The target was an ECF-subfamily RNA polymerase sigma-70 factor from Chitinophaga, or possibly one domain of it. Its site was a mostly helical surface with an adjoining loop, where hydrophobic side chains lay among charged ones.

Target sequence: MPERELVALTLQGTLPAFRVIVERTEKLVIHIISGLVPGREDQEDLTQETFLKAFQHLRHFQFDAKLSTWIARIAYNTCVSHLRKKKIPLSYGNEVADMSTPDNGTDPFSQLTEKVVVEILQEAIDRLQPLHKTLITLFHQEALSITEISHITGLPEGTVKSYLYRARRDLRDFLLITYKNREAL

Starting binder, a 70-residue helical miniprotein: SEEKEYEEERKEYEKKAKESLEKAKKSSGKNQKRYALLAIIYAFGAYIVNDDNFIKDFLKFVKEVKKKIQ

Structure prediction before any mutation:
């Protein structure tokens, strides 16, 4: 069913249409919230709050972006507001993720497989500072454009590019440190 | 410039990846696996700098290295 029909039906009071909107967009919303906010209970509350706000403001959606992008912006802003109320800083600009002492307890030389490499990359992504992790997830896993991410976050496109570069370099450095044999040097 | 710096980093990691792969081809046993892993990690360093699809291209390279050192 086209996005315009789902929106129209929801505004007419056909609530099953909004459930379809939730089902199509909840993965993206959860990725944003789980990347920014710690704690499963808070993540569940913010997800519910995001979709309540999306429902309440749906009549103002202008179709000037994808509905998923519009809802993702609500999710991002809801998380930022939550972090400010709890005085949990969201890093911008010059802060660097603490990548010290990553230890998954697995010997990578004995398990050189594609599955193990993917798991190691995901662990490294999970250790990034919250904003950098969210940007990597949006760009590489959700395949959003720089322009869409800029719209969601309110960050300039150049800043999004710069943060993605820093996050990628941190991932590279994590893998090099973890798997380089220092004794051979 | 920042773009020039990125390109120099990419070339450096590409060179190290090729060197490590050549060492893997000349080695056997545990040493071959260590050099193959280094080649993979250096290739990751090259891809991540300038390749927006770096995860996909990196996994493809891992498959190719494992095939070559069987």
């Amino acid at each position: 069913m086209p996005e315009r029909e789902l929106v129209a039906l929801t505004l007419q009071g056909t609530l099953p249409a909004f459930r379809v909107i939730v089902e199509r967009t909840e993965k993206l919303v959860i990725h944003i919230i789980s990347g920014l906010v710690p704690g499963r209970e808070d993540q569940e509350d913010l997800t519910q709050e995001t979709f309540l706000k999306a429902f309440q403001h749906l009549r103002h959606f202008q179709f000037d972006a994808k509905l998923s992008t519009w809802i993702a912006r609500i999710a991002y802003n809801t998380c930022v507001s939550h972090l400010r109320k709890k005085k949990i800083p969201l890093s911008y600009g010059n802060e660097v993720a603490d990548m010290s002492t990553p230890d998954n307890g697995t010997d990578p030389f004995s398990q050189l497989t594609e599955k193990v490499v993917v798991e190691i990359l995901q662990e490294a992504i999970d250790r990034l500072q919250p904003l950098h992790k969210t940007l990597i997830t949006l760009f590489h896993q959700e395949a959003l454009s720089i322009t869409e991410i800029s719209h969601i976050t309110g960050l300039p496109e150049g800043t999004v590019k710069s943060y993605l570069y820093r996050a990628r370099r941190d991932l590279r450095d994590f893998l090099l440190i973890t798997y380089k044999n220092r004794e051979a040097l | 410039s920042e773009e020039k710096e990125y390109e120099e980093e990419r070339k450096e990691y590409e060179k190290k990846a090729k060197e490590s792969l050549e060492k893997a081809k000349k080695s056997s046993g545990k040493n071959q696996k260590r050099y193959a892993l280094l080649a993979i990690i250096y290739a990751f360093g090259a891809y991540i700098v300038n390749d927006d699809n770096f995860i996909k291209d990196f996994l493809k390279f891992v498959k190719e290295v494992k095939k070559k050192i069987q």

All structures and binding effects here came from computation rather than experiment. A script chose the mutations and applied them to the best design so far, called the parent. Residues numbered above 100 belong to the target, and all others mentioned belong to the binder.

Trial 1 made K63→R in helix 3, where the lysine formed a salt bridge with target E114. The mutation was predicted to be neutral and was not kept. Arginine made the same bridge, so either cation seemed to serve.

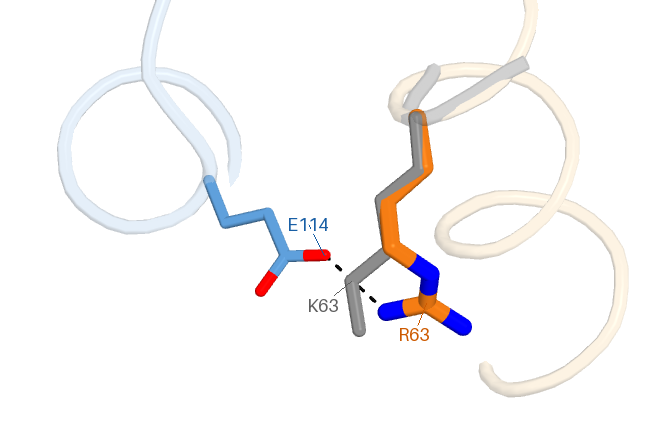
K63→R beside target E114, with the old side chain gray, the new one orange and target residues blue. Dashes in these pictures mark polar contacts in a single prediction; the text counts only contacts that most of the models share.

Trial 2 was Y13→F/R34→T/I40→K. Y13 in helix 1 lay against target R172 and L176; in helix 2, I40 touched L112 and R34 had no steady partner. The variant came out behind in the prediction and could not be placed confidently. Losing the tyrosine hydroxyl or putting a charge beside a leucine may have contributed.

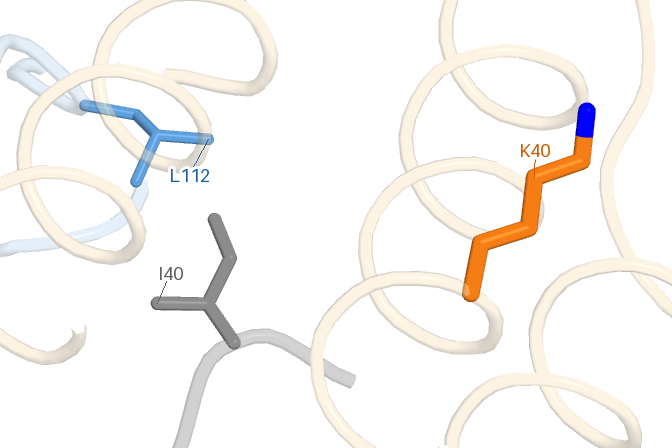
I40→K near target L112, with the variant laid onto the parent's pose.

Trial 3, Y6→V, replaced a helix 1 ring that rested against target Y165. The score was essentially unchanged, and the parent stayed. Valine still reached Y165, suggesting that this contact did not require an aromatic side chain.

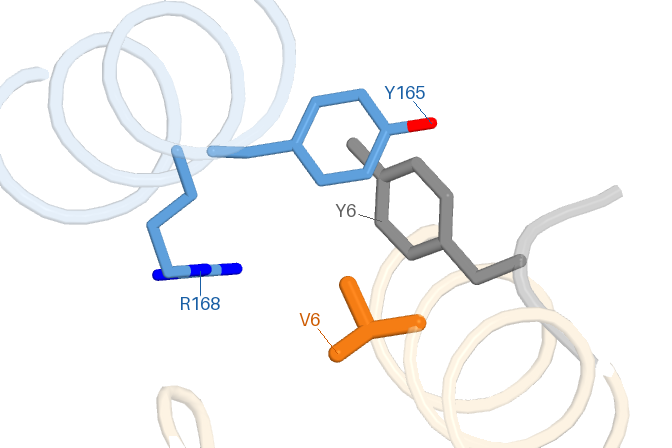
Y6→V with target Y165 and R168.

Trial 4, Y13→Q/R34→L, again changed the tyrosine over target R172 and L176 and the unpartnered arginine. It was inferior by the score, with no reliable binding geometry. Glutamine would probably cover the leucine less well than a ring, though the two mutations were not separated.

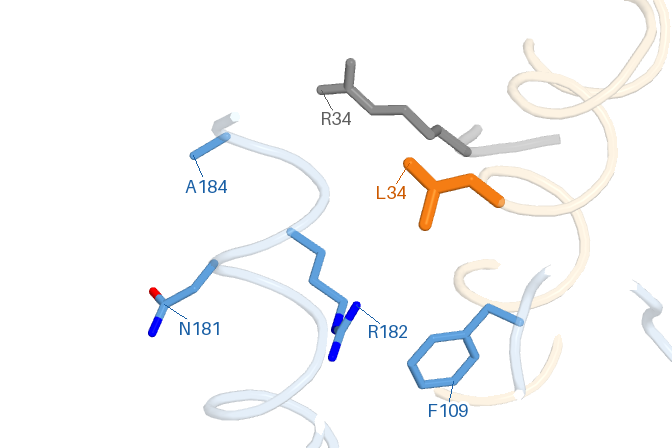
R34→L with target F109, N181, R182 and A184.

Trial 5 combined F44→M/V49→R/L59→E. F44 in helix 2 sat among target L121, L171, R172 and L175, loop residue V49 grazed Y165, R168 and R172, and L59 in helix 3 met V117 and V118. The set was computed to be unfavorable, and its placement was uncertain. Plausible costs included an arginine near other arginines and a carboxylate against two valines.

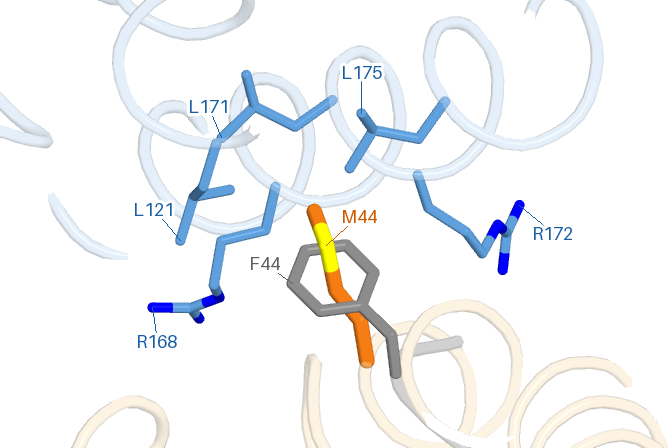
F44→M among target L121, R168, L171, R172 and L175.

Trial 6, S20→Y/K33→Q/F54→L, altered each helix. S20 had no steady contact, K33 brushed target F109, and F54 leaned on H140 and R168. The variant came out ahead in the prediction and became the parent. Y20 hydrogen-bonded to E183, Q33 settled against F109, and L54 kept the H140 contact. Elsewhere, binder K30 paired with D107 and L37 reached L112 and I120, while I40, F44 and D52 each lost an interaction. The tyrosine's longer reach may have helped, but no single mutation could be credited.

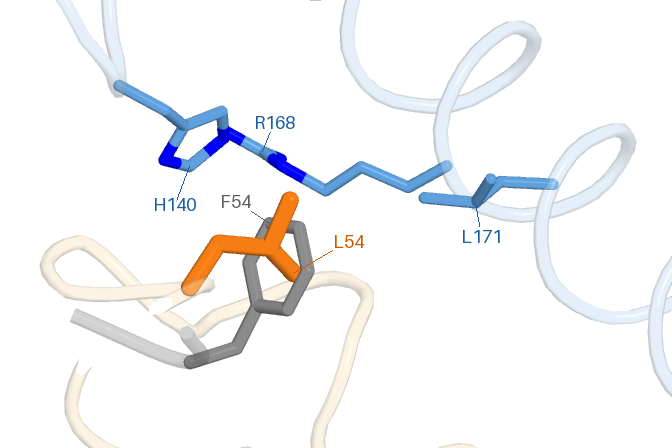
F54→L with target H140, R168 and L171.

Trial 7 introduced F44→E/G45→D/V49→E. In the new parent, F44 touched target L121 and L175, G45 lay just within reach of R172, and V49 met Y165 and made a backbone hydrogen bond to R168. The combination was predicted to be strongly deleterious, and no convincing complex emerged. Despite the nearby arginines, burying an acid between leucines was probably costly.

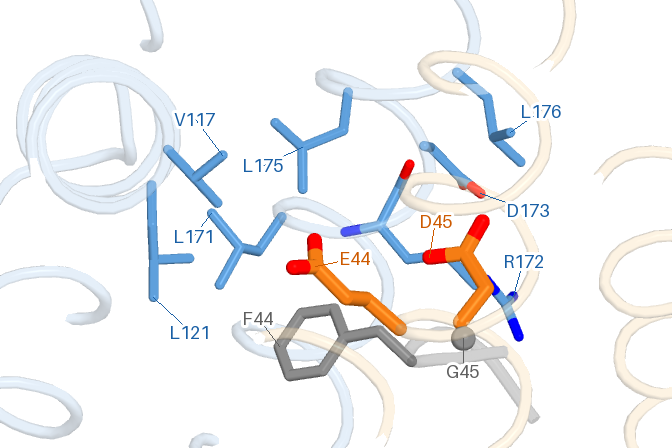
F44→E/G45→D laid onto the parent's pose, near target L121, L171, R172 and L175.

Trial 8 made K30→E/L37→D in helix 2. K30 bridged to target D107, and L37 nestled among F109, L112, I120 and Y179. By the score this was far inferior, with no dependable pose. It likely turned an attraction into a repulsion while forcing a charge into a hydrophobic cluster.

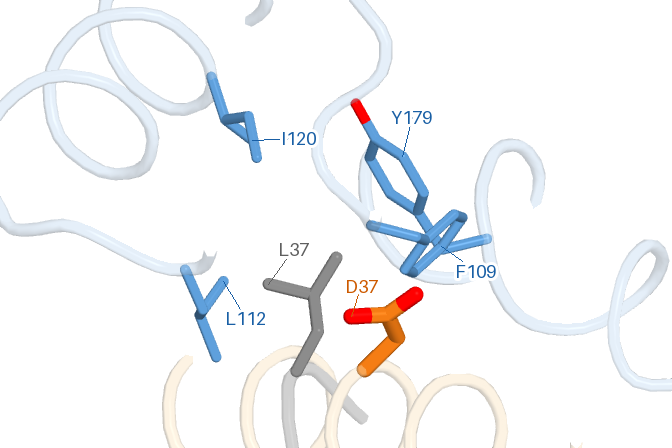
L37→D laid onto the parent's pose, among target F109, L112, I120 and Y179.

Trial 9 was V49→L alone, at the loop position touching target Y165 and R168. It came out far behind in the prediction. With the binder's placement unresolved, contacts could not explain the drop; perhaps the longer side chain fitted poorly among this parent's neighboring residues.

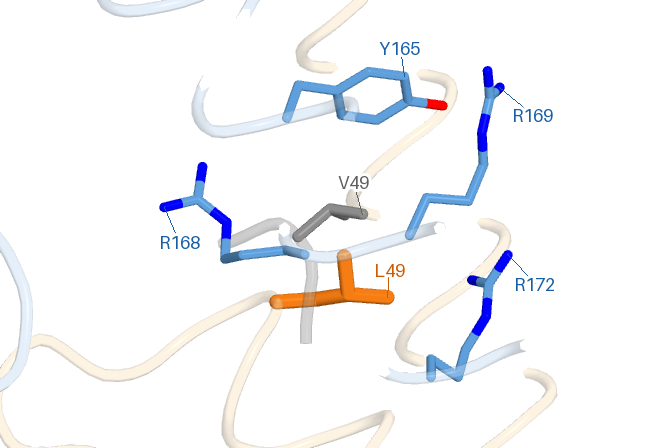
V49→L with target Y165, R168, R169 and R172.

Trial 10 paired Y13→I/I41→M. Y13 covered target L176 and now hydrogen-bonded to R172, while I41 in helix 2 lay against L175, L176 and Y179. The pair was computed to be unfavorable and gave no trustworthy arrangement. Isoleucine could not supply that hydrogen bond, and flexible methionine may have filled the patch less snugly.

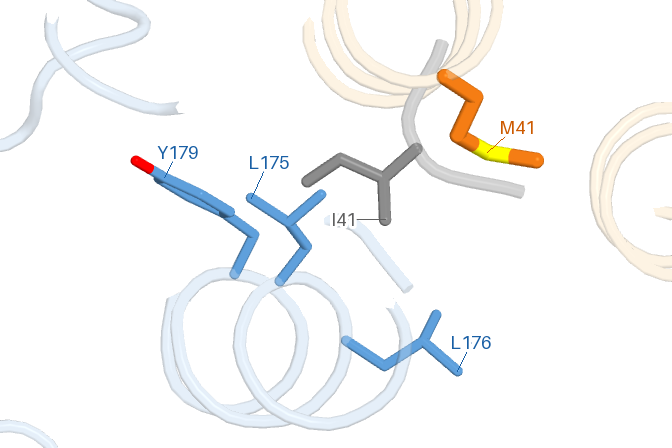
I41→M against target L175, L176 and Y179.

Trial 11, I48→T/V49→F, changed adjacent loop residues. I48 contacted target R168, L171 and R172, and V49 sat by Y165 and R168. The prediction put the variant far behind and left its position in doubt. Threonine would offer less nonpolar surface, and phenylalanine may have crowded its surroundings.

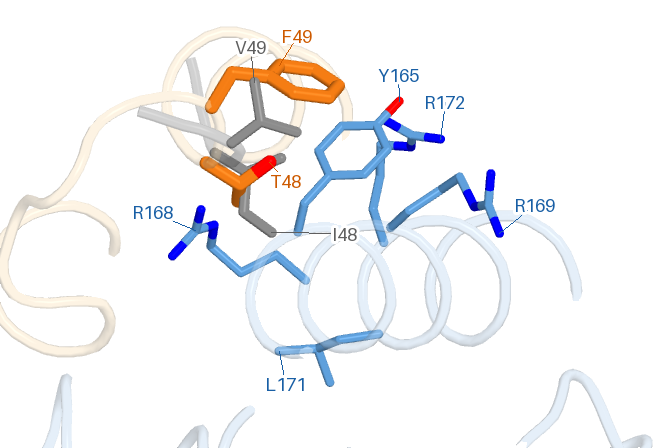
I48→T/V49→F with target Y165, R168, R169, L171 and R172.

Trial 12, Y42→F, removed only the hydroxyl from a helix 2 ring touching target L176. This was predicted to be deleterious, and the binding mode became uncertain. The hydroxyl apparently mattered, although the parent's contacts did not show why.

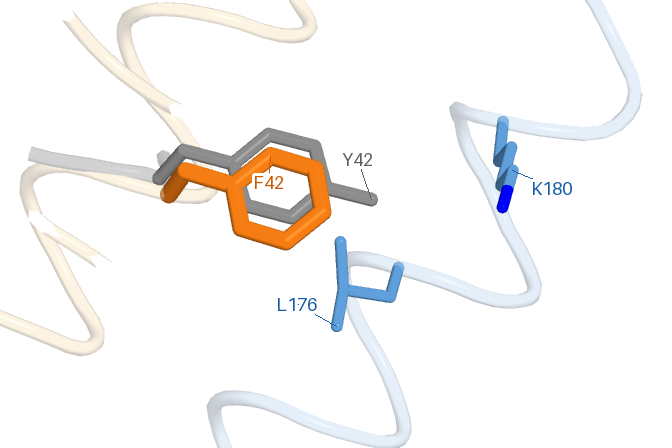
Y42→F with target L176 and K180.

Trial 13 was R34→E/L54→T/F58→I. R34 by now touched target F109 and E183; in helix 3, L54 met H140 and F58 covered V117 and L121. The result was computed to be very unfavorable, without a well-defined complex. Repulsion from E183 and reduced hydrophobic packing were both possible causes.

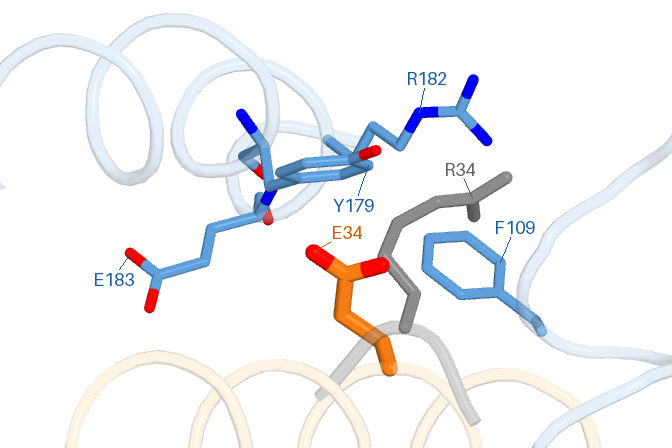
R34→E with target F109, Y179, R182 and E183.

Trial 14 made E22→D/V62→T. E22 in helix 1 had no regular target partner, and V62 in helix 3 touched V117. The variant was superior by the score, and both mutations were carried forward. D22 stayed unengaged, T62 still touched V117, and V49 lost its backbone bond to R168. These contacts did not account for the gain.

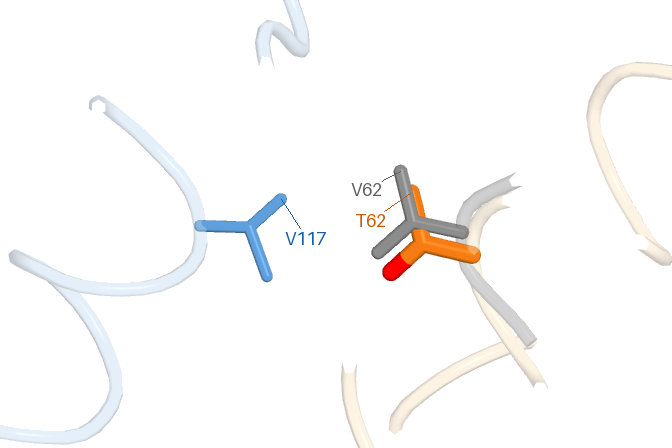
V62→T beside target V117.

Trial 15 combined Y20→S/N53→D/K63→D. Y20 hydrogen-bonded to target E183, loop residue N53 skimmed H140, and K63 paired with E114. The set was predicted to be strongly deleterious. The binder adopted a different pose in which none of the new residues held a steady contact. Giving up two polar links while adding acid near E114 may have undermined the earlier arrangement.

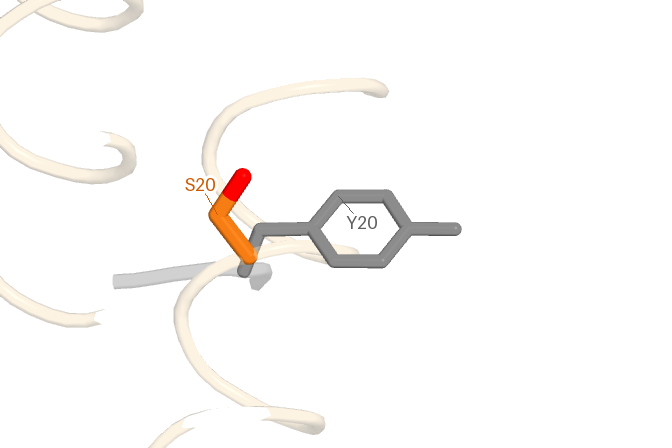
Y20→S, with the old binder laid onto the variant's pose and no target residue close enough to draw.

Trial 16, D51→S, changed a loop aspartate in marginal contact with target F139 and H140. It was computed to be favorable and was kept. Serine only grazed those residues and R168, but V49 regained its backbone bond to R168 and F44 gained contact with L121, while L37 lost L112. The benefit seemed indirect, perhaps because a small neutral residue let the loop settle.

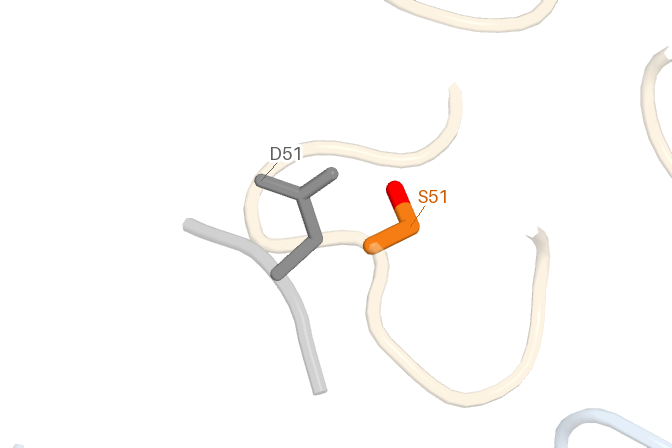
D51→S, with no target residue close enough to draw.

Trial 17 was R34→F/K63→Y. In this parent R34 only brushed target R182, and K63 still bridged to E114. The variant came out level in the prediction and was set aside. F34 lay against R182 and E183, and K30 and L37 added contacts with the target's loop, but Y63 found no steady partner. New packing may have offset the lost bridge.

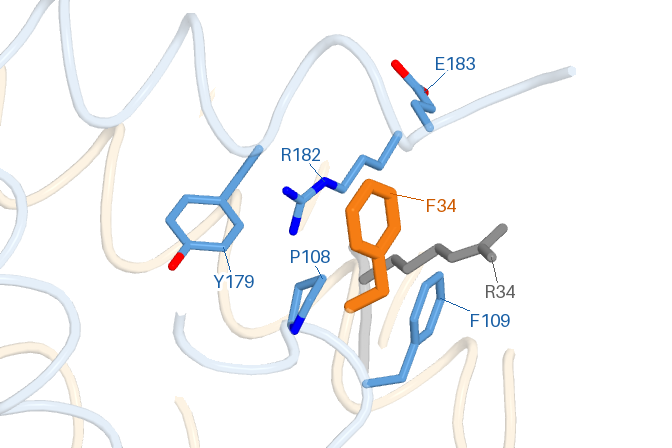
R34→F with target P108, F109, Y179, R182 and E183.

Trial 18 made E2→Q/Y6→D/V49→L. E2 in helix 1 had no steady contact, Y6 and V49 both touched target Y165, and V49 held its backbone bond to R168. The combination was predicted to be beneficial and was adopted. Q2 and D6 both hydrogen-bonded to Y165, while L49 kept the valine's contacts and added R169. Since V49→L alone had scored far worse in an earlier parent, context evidently mattered. Removing the bulky Y6 may have made room, though intervening mutations such as D51→S could also have contributed.

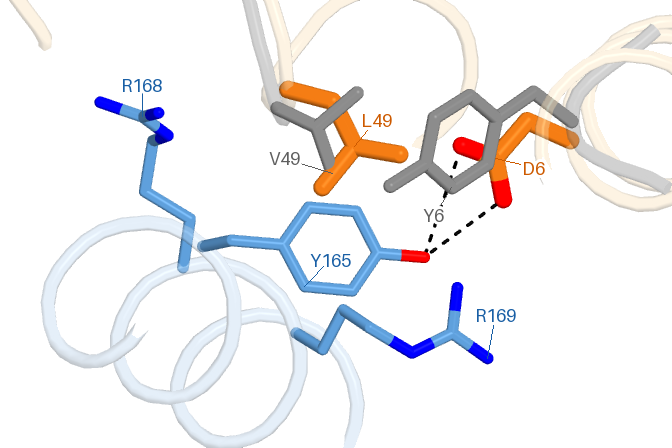
Y6→D/V49→L with target Y165, R168 and R169.

That design was the best overall, far superior to the start by the score and with a confidently predicted interface. It carried E2→Q/Y6→D/S20→Y/E22→D/K33→Q/V49→L/D51→S/F54→L/V62→T.

Final sequence: SQEKEDEEERKEYEKKAKEYLDKAKKSSGKNQQRYALLAIIYAFGAYILNSDNLIKDFLKFTKEVKKKIQ

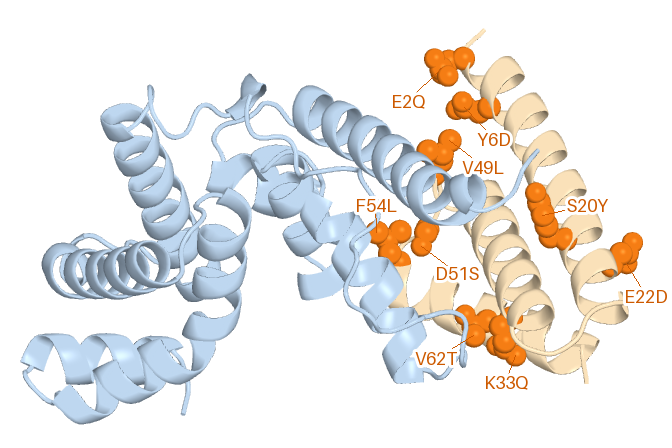
The final complex, with the target pale blue, the binder pale orange and side chains that differ from the start as orange spheres.

The predictions favored a hydrophobic center: binder L37 against target F109, L112 and I120, I41 against L175, L176 and Y179, I48 against L171, and F44, F58 and L59 over the patch around V117 and L121. They also favored tyrosines at 13 and 42 beside L176, although only Y42 was tested alone. Around this center, the preferred design offered hydrogen-bonding side chains at 2 and 6 for Y165, an acid at 9 for R169 and R172, Y20 and K23 for E183, and a small neutral serine at 51. Either lysine or arginine at 63 suited E114, though that bridge appeared dispensable alongside other changes. Mostly on the evidence of combined mutations, the predictions argued against charged or small polar residues in the center, acids facing D107, E114 or E183, and extra bulk at 49 without accompanying changes nearby.